# Shaping a minibinder against a thioesterase domain-containing protein

The target, a thioesterase domain-containing protein: MQLGRFLPHATLRNILQNRTYCTEASSAKEVLERRMCGLPTLLGFRIVAAERGSVTACLDLREELLAANGYCHAGTVVTLADTACGSGTFLSLPSGAKNFTTIELKSNFLGTATKGQIRCQARLEHEGRSTQVWSAEVFREDGKKIALFRCTQMLLYPR

The starting binder, 75 residues long: QSFEELEAEMLERLFSELLPIVQEEARKQGEEFTPEDRQEVRDLVEEVMEEMKERLLARFGSEFAPAEILAIFLQ

A model of the two together, with the target as the first chain:
């Protein structure tokens, strides 16, 4: 390549690759939103930000998402966190994997919420060929953590 | 919008970002920027674009057709 006399070939490639990675990152949210359906949609789940290994999501509490005691239902919290982690797994599928299924999840509820937005930060903790482990934290609008969450995804390969 | 039109738009976007950088460096060095150099810039852009398409198909191809993937990136 004659361009190397102006700038190193690796520098030229890095300029272009950084542009493509930025485009890929900005489009991850759109990809996740286009595939979203079912229970998360019913609850008002939304992606805030997404990239490989990290997903931030939220939903707005409403009366139907509360338990009888007036606190956000534990199932609402779990759905938010589980969907955020599953969205992350989808973005982080290794080559050849077609899908995944959750084989374990656990949540510890550390606080309550009655209204407003709850927000989830999900992170990839372990990435193997057959499994991924994700963790998440759920916060209410004032920044207080109301749950810890962890799940294990089994990766599914055709045939 | 056709897949070919979307692909052409992305190629032109990347080309127009890289070309002036190389031209300015040639100018700083007092060197001529030739039609062959311009073609080499385009060839490099095409190469990196194919690599991007391969990564996106590997990540999203189970859920989306290639044209859908490109359409998402050209919003």
């Amino acid at each position: 390549m004659q361009l190397g006399r102006f700038l190193p070939h690796a520098t030229l490639r890095n300029i272009l690759q950084n542009r493509t990675y930025c485009t890929e990152a900005s489009s991850a949210k759109e990809v996740l939103e286009r595939r979203m359906c079912g229970l998360p949609t019913l609850l008002g789940f939304r992606i805030v930000a997404a990239e490989r290994g990290s997903v931030t999501a939220c939903l707005d509490l409403r009366e139907e998402l509360l338990a009888a005691n007036g606190y956000c239902h534990a199932g609402t919290v779990v759905t938010l966190a589980d969907t955020a982690c599953g969205s992350g797994t989808f973005l982080s599928l290794p080559s050849g994997a077609k899908n995944f299924t959750t084989i374990e999840l656990k949540s510890n509820f550390l606080g309550t919420a009655t209204k407003g937005q709850i927000r989830c930060q999900a992170r990839l903790e372990h990435e193997g060929r057959s499994t991924q482990v994700w963790s998440a934290e759920v916060f209410r609008e004032d920044g207080k953590k109301i749950a810890l969450f962890r799940c294990t995804q089994m990766l599914l390969y055709p045939r | 919008q056709s897949f070919e039109e979307l692909e052409a738009e992305m190629l032109e976007r990347l080309f127009s970002e890289l070309l002036p950088i190389v031209q300015e460096e040639a100018r700083k060095q007092g060197e001529e920027f030739t039609p062959e150099d311009r073609q080499e810039v385009r060839d490099l852009v095409e190469e990196v674009m194919e690599e991007m398409k391969e990564r996106l198909l590997a990540r999203f191809g189970s859920e989306f057709a290639p044209a859908e993937i490109l359409a998402i990136f050209l919003q």

The binder has three helices. Helices 1 and 2 cover the target's N-terminal region, including hydrophobic L3, F6, I15 and L16 and positively charged R5, R13 and R19. Helix 3 and the end of helix 2 reach target V31, R34, F90 and L91.

All structures and binding outcomes here are computed, not measured. Each variant is made from the parent, the best design so far, and compared with it.

## 1. E51Y

Binder E51, in helix 2, forms a salt bridge with target R13. What does E51Y do to affinity?

It reduces predicted affinity, so the parent stays. The variant cannot be placed reliably on the target, but a neutral tyrosine presumably fails to replace the attraction between glutamate and arginine.

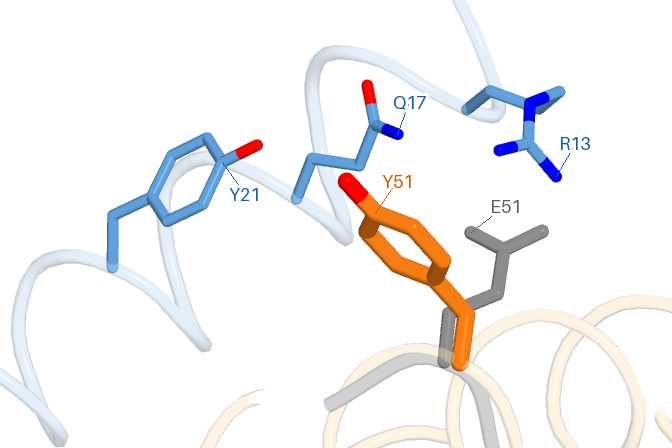
E51Y laid onto the parent's pose near target R13, Q17 and Y21, with the old side chain gray, the new one orange and target residues blue. Here and below, any dashes link polar atoms that lie close in one sampled model; a bond that most other predictions lack is treated as absent in the text.

## 2. V41I, I72W and F73W

Binder V41 in helix 2 touches target L3. In helix 3, I72 meets target E30, V31 and R34, and F73 meets target T23, E24 and S27. Is a variant with V41I, I72W and F73W worth synthesizing for tighter binding?

No, it is predicted to bind worse. Its contacts are uncertain. All three side chains grow, so crowding is plausible, but no single change can be blamed.

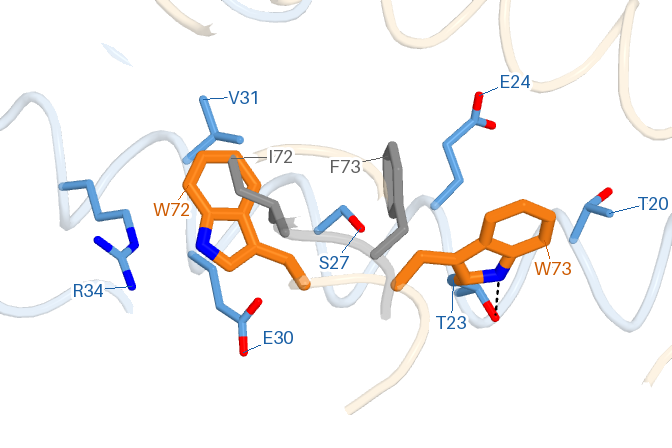
I72W and F73W near target T23, E24, S27, E30, V31 and R34.

## 3. E17K

Binder E17, in helix 1, makes a salt bridge with target R19. Is E17K a stronger binder than the parent?

No, it is modelled as weaker. No dependable structure emerges, though reversing the charge probably turns attraction to the arginine into repulsion.

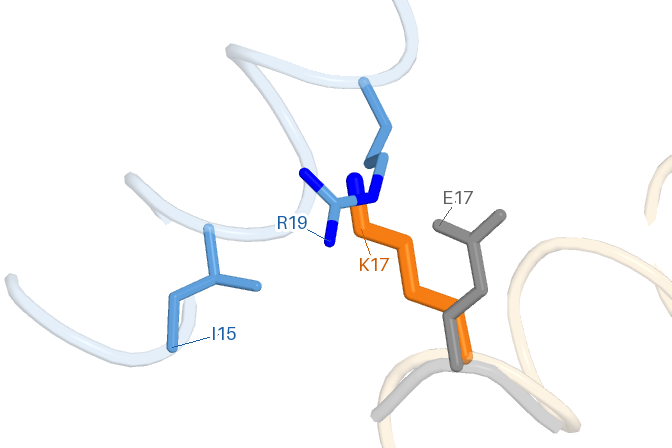
E17K laid onto the parent's pose beside target I15 and R19.

## 4. D37N, F60L and I72M

In binder helix 2, D37 pairs with target R5 and touches F6, while F60 rests on target V31, F90 and L91. Binder I72 contacts target E30, V31 and R34. If built, would a variant with D37N, F60L and I72M beat the parent?

Probably not; it is expected to fall short. Its position on the target is unresolved. The lost charge, the lost aromatic ring or the more flexible methionine could each contribute.

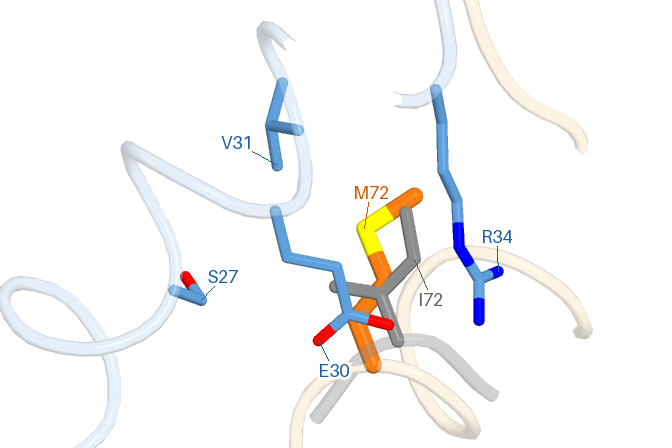
I72M beside target S27, E30, V31 and R34.

## 5. E31Q, V48P and F73Y

Binder loop residue E31 forms a salt bridge with target R5 and touches F6. V48, midway along binder helix 2, contacts target L16 and Q17, and binder F73 contacts target T23, E24 and S27. True or false: E31Q, V48P and F73Y together strengthen binding.

False; predicted binding gets weaker. There is no trustworthy pose to inspect. Proline is a natural suspect because it interrupts a helix's backbone hydrogen bonds, but its effect is not isolated.

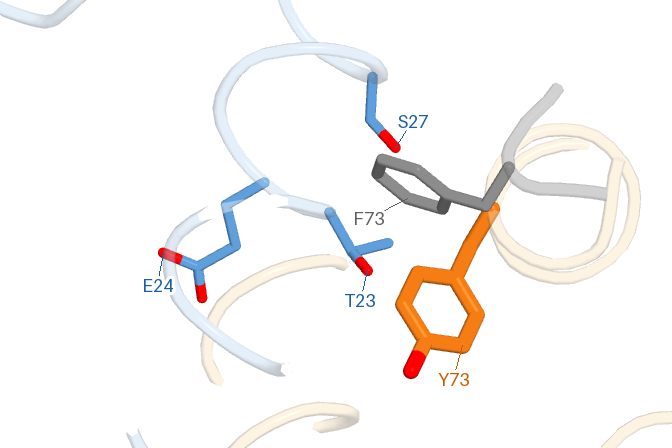
F73Y beside target T23, E24 and S27.

## 6. F64V

Binder F64, near the start of helix 3, lies against target V31 and R34. What happens to affinity with F64V?

Predicted affinity rises greatly, and this variant becomes the parent. V64 sits against a different patch, target F90 and L93. Elsewhere, binder M10 gains contact with target T20 and T23, and binder M52 with T23. Binder R55 loses its hydrogen bond to target T20, and binder F60 leaves target V31 and F90. Such widespread shifts suggest that removing the bulky ring lets the binder settle into a better fit.

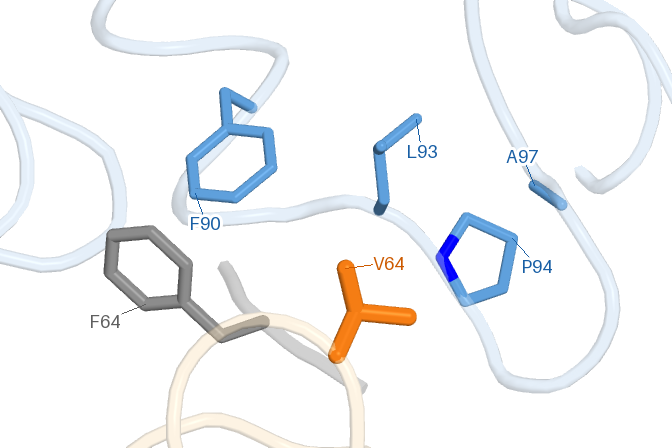
F64V, with the old binder laid onto the new pose, near target F90, L93, P94 and A97.

## 7. R13Q

The binder's own R13, in helix 1, has no consistent contact with the target. Is R13Q worth making for tighter binding?

Probably not; predicted binding looks unchanged, and the change is not kept. Q13 only grazes target R19. Binder F60 gains contact with target A28, while binder D37, V48 and L56 lose target L3, Q17 and E24, respectively. Position 13 seems too peripheral to matter much.

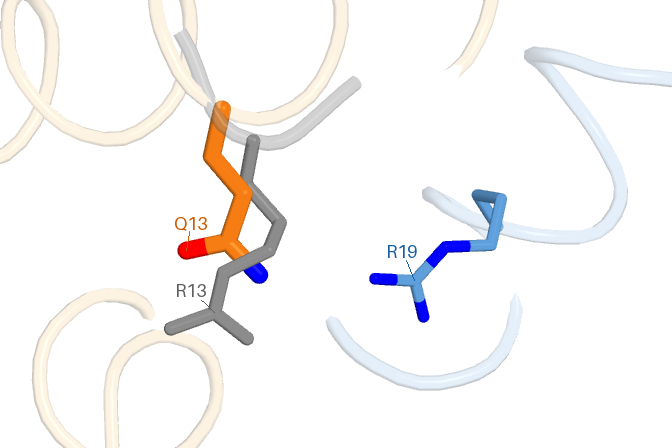
Binder R13Q near target R19.

## 8. A65E

Binder A65, in helix 3, lightly brushes target F90 and L91. Does A65E bind more strongly than the parent?

No, it is predicted to be far weaker. Its binding arrangement is uncertain, but glutamate would likely force a larger, charged group against a hydrophobic patch. A light contact need not mean spare room.

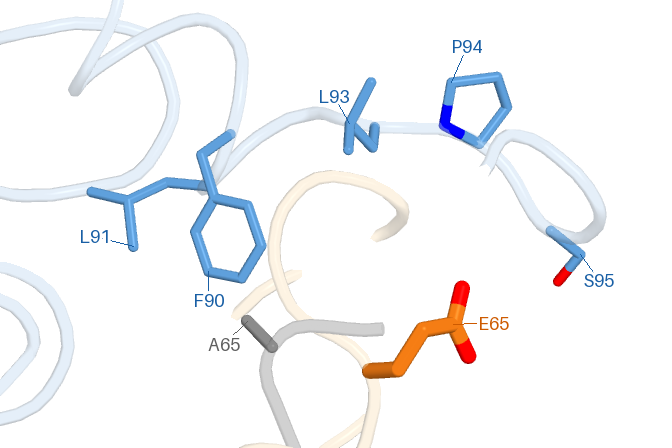
A65E laid onto the parent's pose near target F90, L91, L93, P94 and S95.

## 9. E32F

Binder loop residue E32 makes only glancing contact with target R5 and F6. Would E32F outperform the parent?

Probably not; they are expected to be even, so the parent stays. F32 just skims the same residues, and binder V48 loses contact with target Q17. The ring apparently buries too little surface here to help.

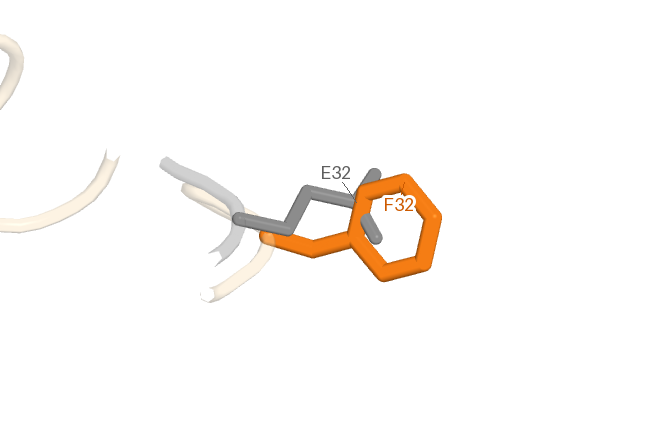
E32F, with no target residue close enough to be drawn.

## 10. R13Q, I69V and I72N

Binder R13 has no steady partner on the target. In helix 3, I69 touches target T23, S26 and V31, and I72 touches target E30, V31 and R34. True or false: combining R13Q, I69V and I72N strengthens binding.

False; computed binding weakens. Q13 remains unengaged, V69 keeps only target T23, and N72 only target R34. Binder M52 also loses target T23, and binder S62 loses target P94. Since R13Q alone is neutral, the likely cause is thinner hydrophobic packing around target V31, through either or both helix 3 changes.

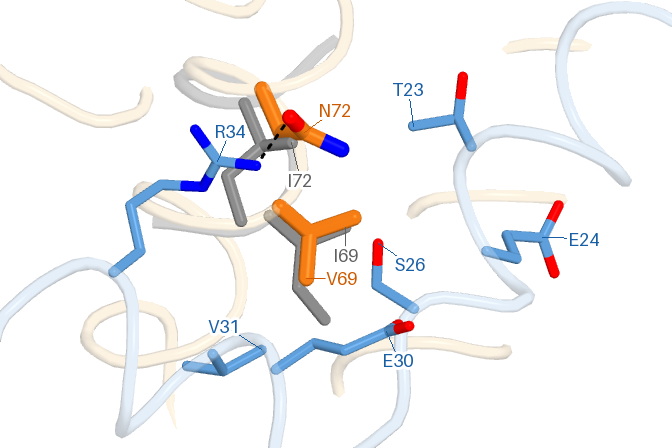
I69V and I72N near target T23, S26, E30, V31 and R34.

## 11. L44F

Binder L44, in helix 2, nestles among target M1, L12, R13 and L16. How does L44F affect affinity?

It sharply reduces predicted affinity. The new contacts cannot be read with confidence. Leucine probably fills this space already, leaving no room for a rigid ring.

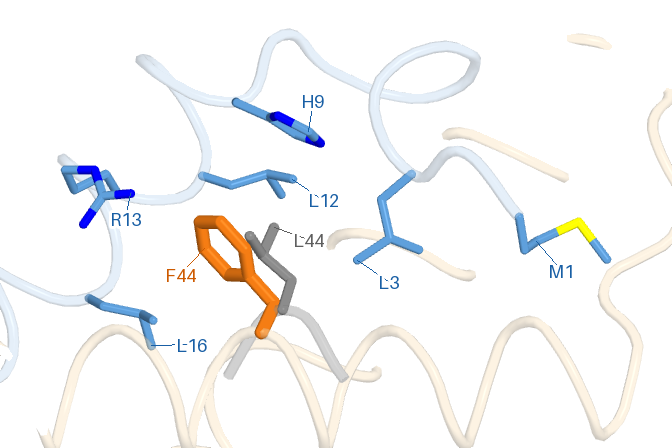
L44F among target M1, L3, H9, L12, R13 and L16.

## 12. E40Q, V45S and R59Y

Along binder helix 2, E40 touches target M1, Q2 and L3, hydrogen bonding to the backbone of Q2 and L3. Binder V45 touches target L16, and binder R59 hydrogen bonds to the backbone of target E24 and S26. Is a variant with E40Q, V45S and R59Y worth synthesizing?

No, it is expected to bind far worse. No reliable pose is found. Weakened backbone hydrogen bonds or a polar serine beside target L16 could be responsible, but the effects cannot be separated.

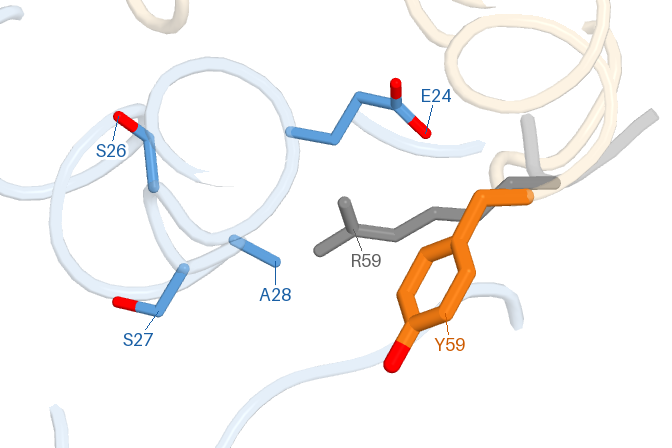
R59Y laid onto the parent's pose near target E24, S26, S27 and A28.

## 13. E17D

Binder E17 still pairs with target R19. Is E17D, which keeps the charge on a shorter side chain, stronger than the parent?

No, it is predicted to be weaker. The salt bridge survives, but binder M10 loses target T20 and binder F73 loses target R19. Maintaining the pair with less reach may pull the surrounding packing out of place. Together with E17K, this suggests that both charge and length matter.

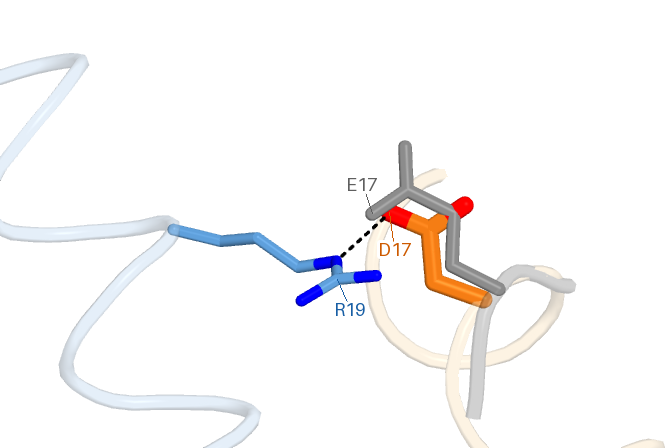
E17D beside target R19.

## 14. Q29R, E31L and R55M

Binder Q29 in helix 1 and E31 in the following loop both touch target F6, and Q29 hydrogen bonds to its backbone. Binder R55 in helix 2 touches target Y21 and forms a salt bridge with target E24. Would a variant with Q29R, E31L and R55M beat the parent?

Most likely, yes; predicted binding improves, and it becomes the parent. R29 preserves the glutamine's contacts, L31 lies against target R5 and F6, and M55 moves to target T23. Binder E17, M52 and L56 gain packing against target R19, C22 and T23, respectively, while binder M10, D37 and V48 lose target T23, L3 and Q17. Added nonpolar contact may outweigh the lost salt bridge, though the credit belongs to the set.

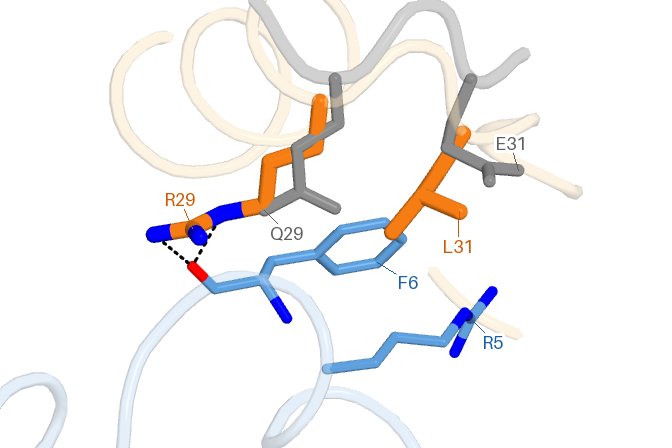
Q29R and E31L beside target R5 and F6.

## 15. V64L

In this parent, binder V64 rests against target L93. True or false: V64L strengthens binding.

False; modelled binding becomes much weaker. The variant has no well-defined pose. With both leucine and phenylalanine faring much worse than valine, the position appears to need a compact side chain.

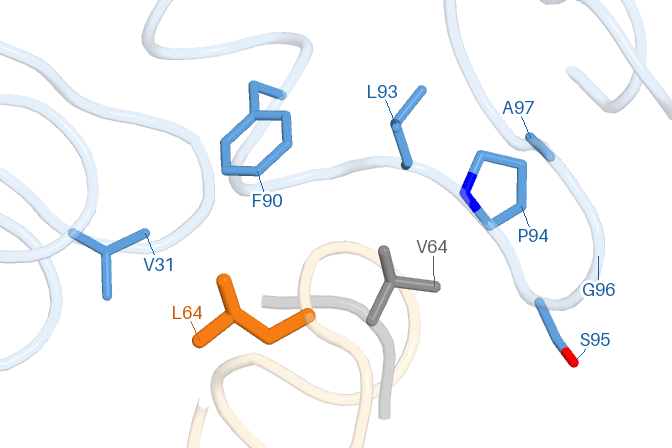
V64L near target V31, F90, L93, P94 and A97.

## 16. E68D

Binder E68, in helix 3, lies along target V31 and F90 and forms a salt bridge with target R35. What does E68D do to affinity?

It greatly lowers predicted affinity, so the parent stays. The new geometry is uncertain, but aspartate may be too short to reach the arginine, stranding its charge beside hydrophobic residues.

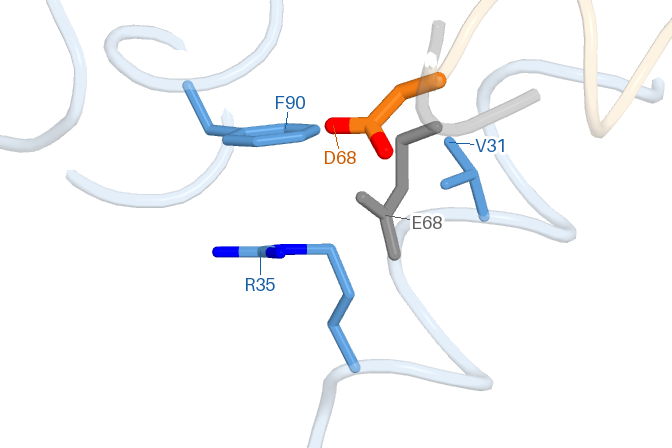
E68D laid onto the parent's pose near target V31, R35 and F90.

## What this target wants from a binder

The best design is variant 14, which carries Q29R, E31L, R55M and F64V. It is predicted to bind far better than the start, with a confidently modelled interface.

Its sequence: QSFEELEAEMLERLFSELLPIVQEEARKRGLEFTPEDRQEVRDLVEEVMEEMKEMLLARFGSEVAPAEILAIFLQ

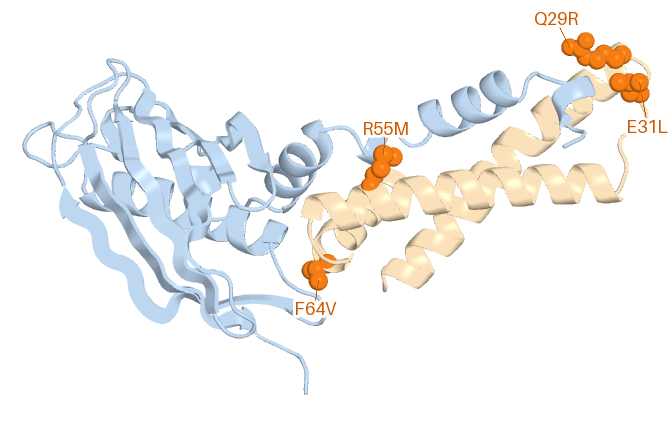
The final complex, with the target pale blue, the binder pale orange and side chains that differ from the start as orange spheres.

The predictions favor hydrophobic side chains sized to fit. Binder V22, A26, L31 and F33 surround target F6, while binder L18, L44, V45 and V48 cover target L16. Binder M52, M55 and L56 meet target T23, and binder I69 and I72 cover target V31. The clearest gain comes from a compact valine at binder position 64, beside target L93. Binder R29, L31 and M55 are favored as a group.

They also favor acidic side chains with enough reach facing the target's arginines: binder E17 for target R19, E51 for R13, and E68 for R35. Binder D37 pairs with target R5, and binder E40 and R59 hydrogen bond to the target's backbone, although none of these three is tested alone.

The predictions argue against extra bulk at binder positions 44 and 64, glutamate in place of the small A65, and removing or shortening the glutamates tested. Combined changes also suggest, less firmly, avoiding proline within helix 2 and polar replacements in the hydrophobic patches.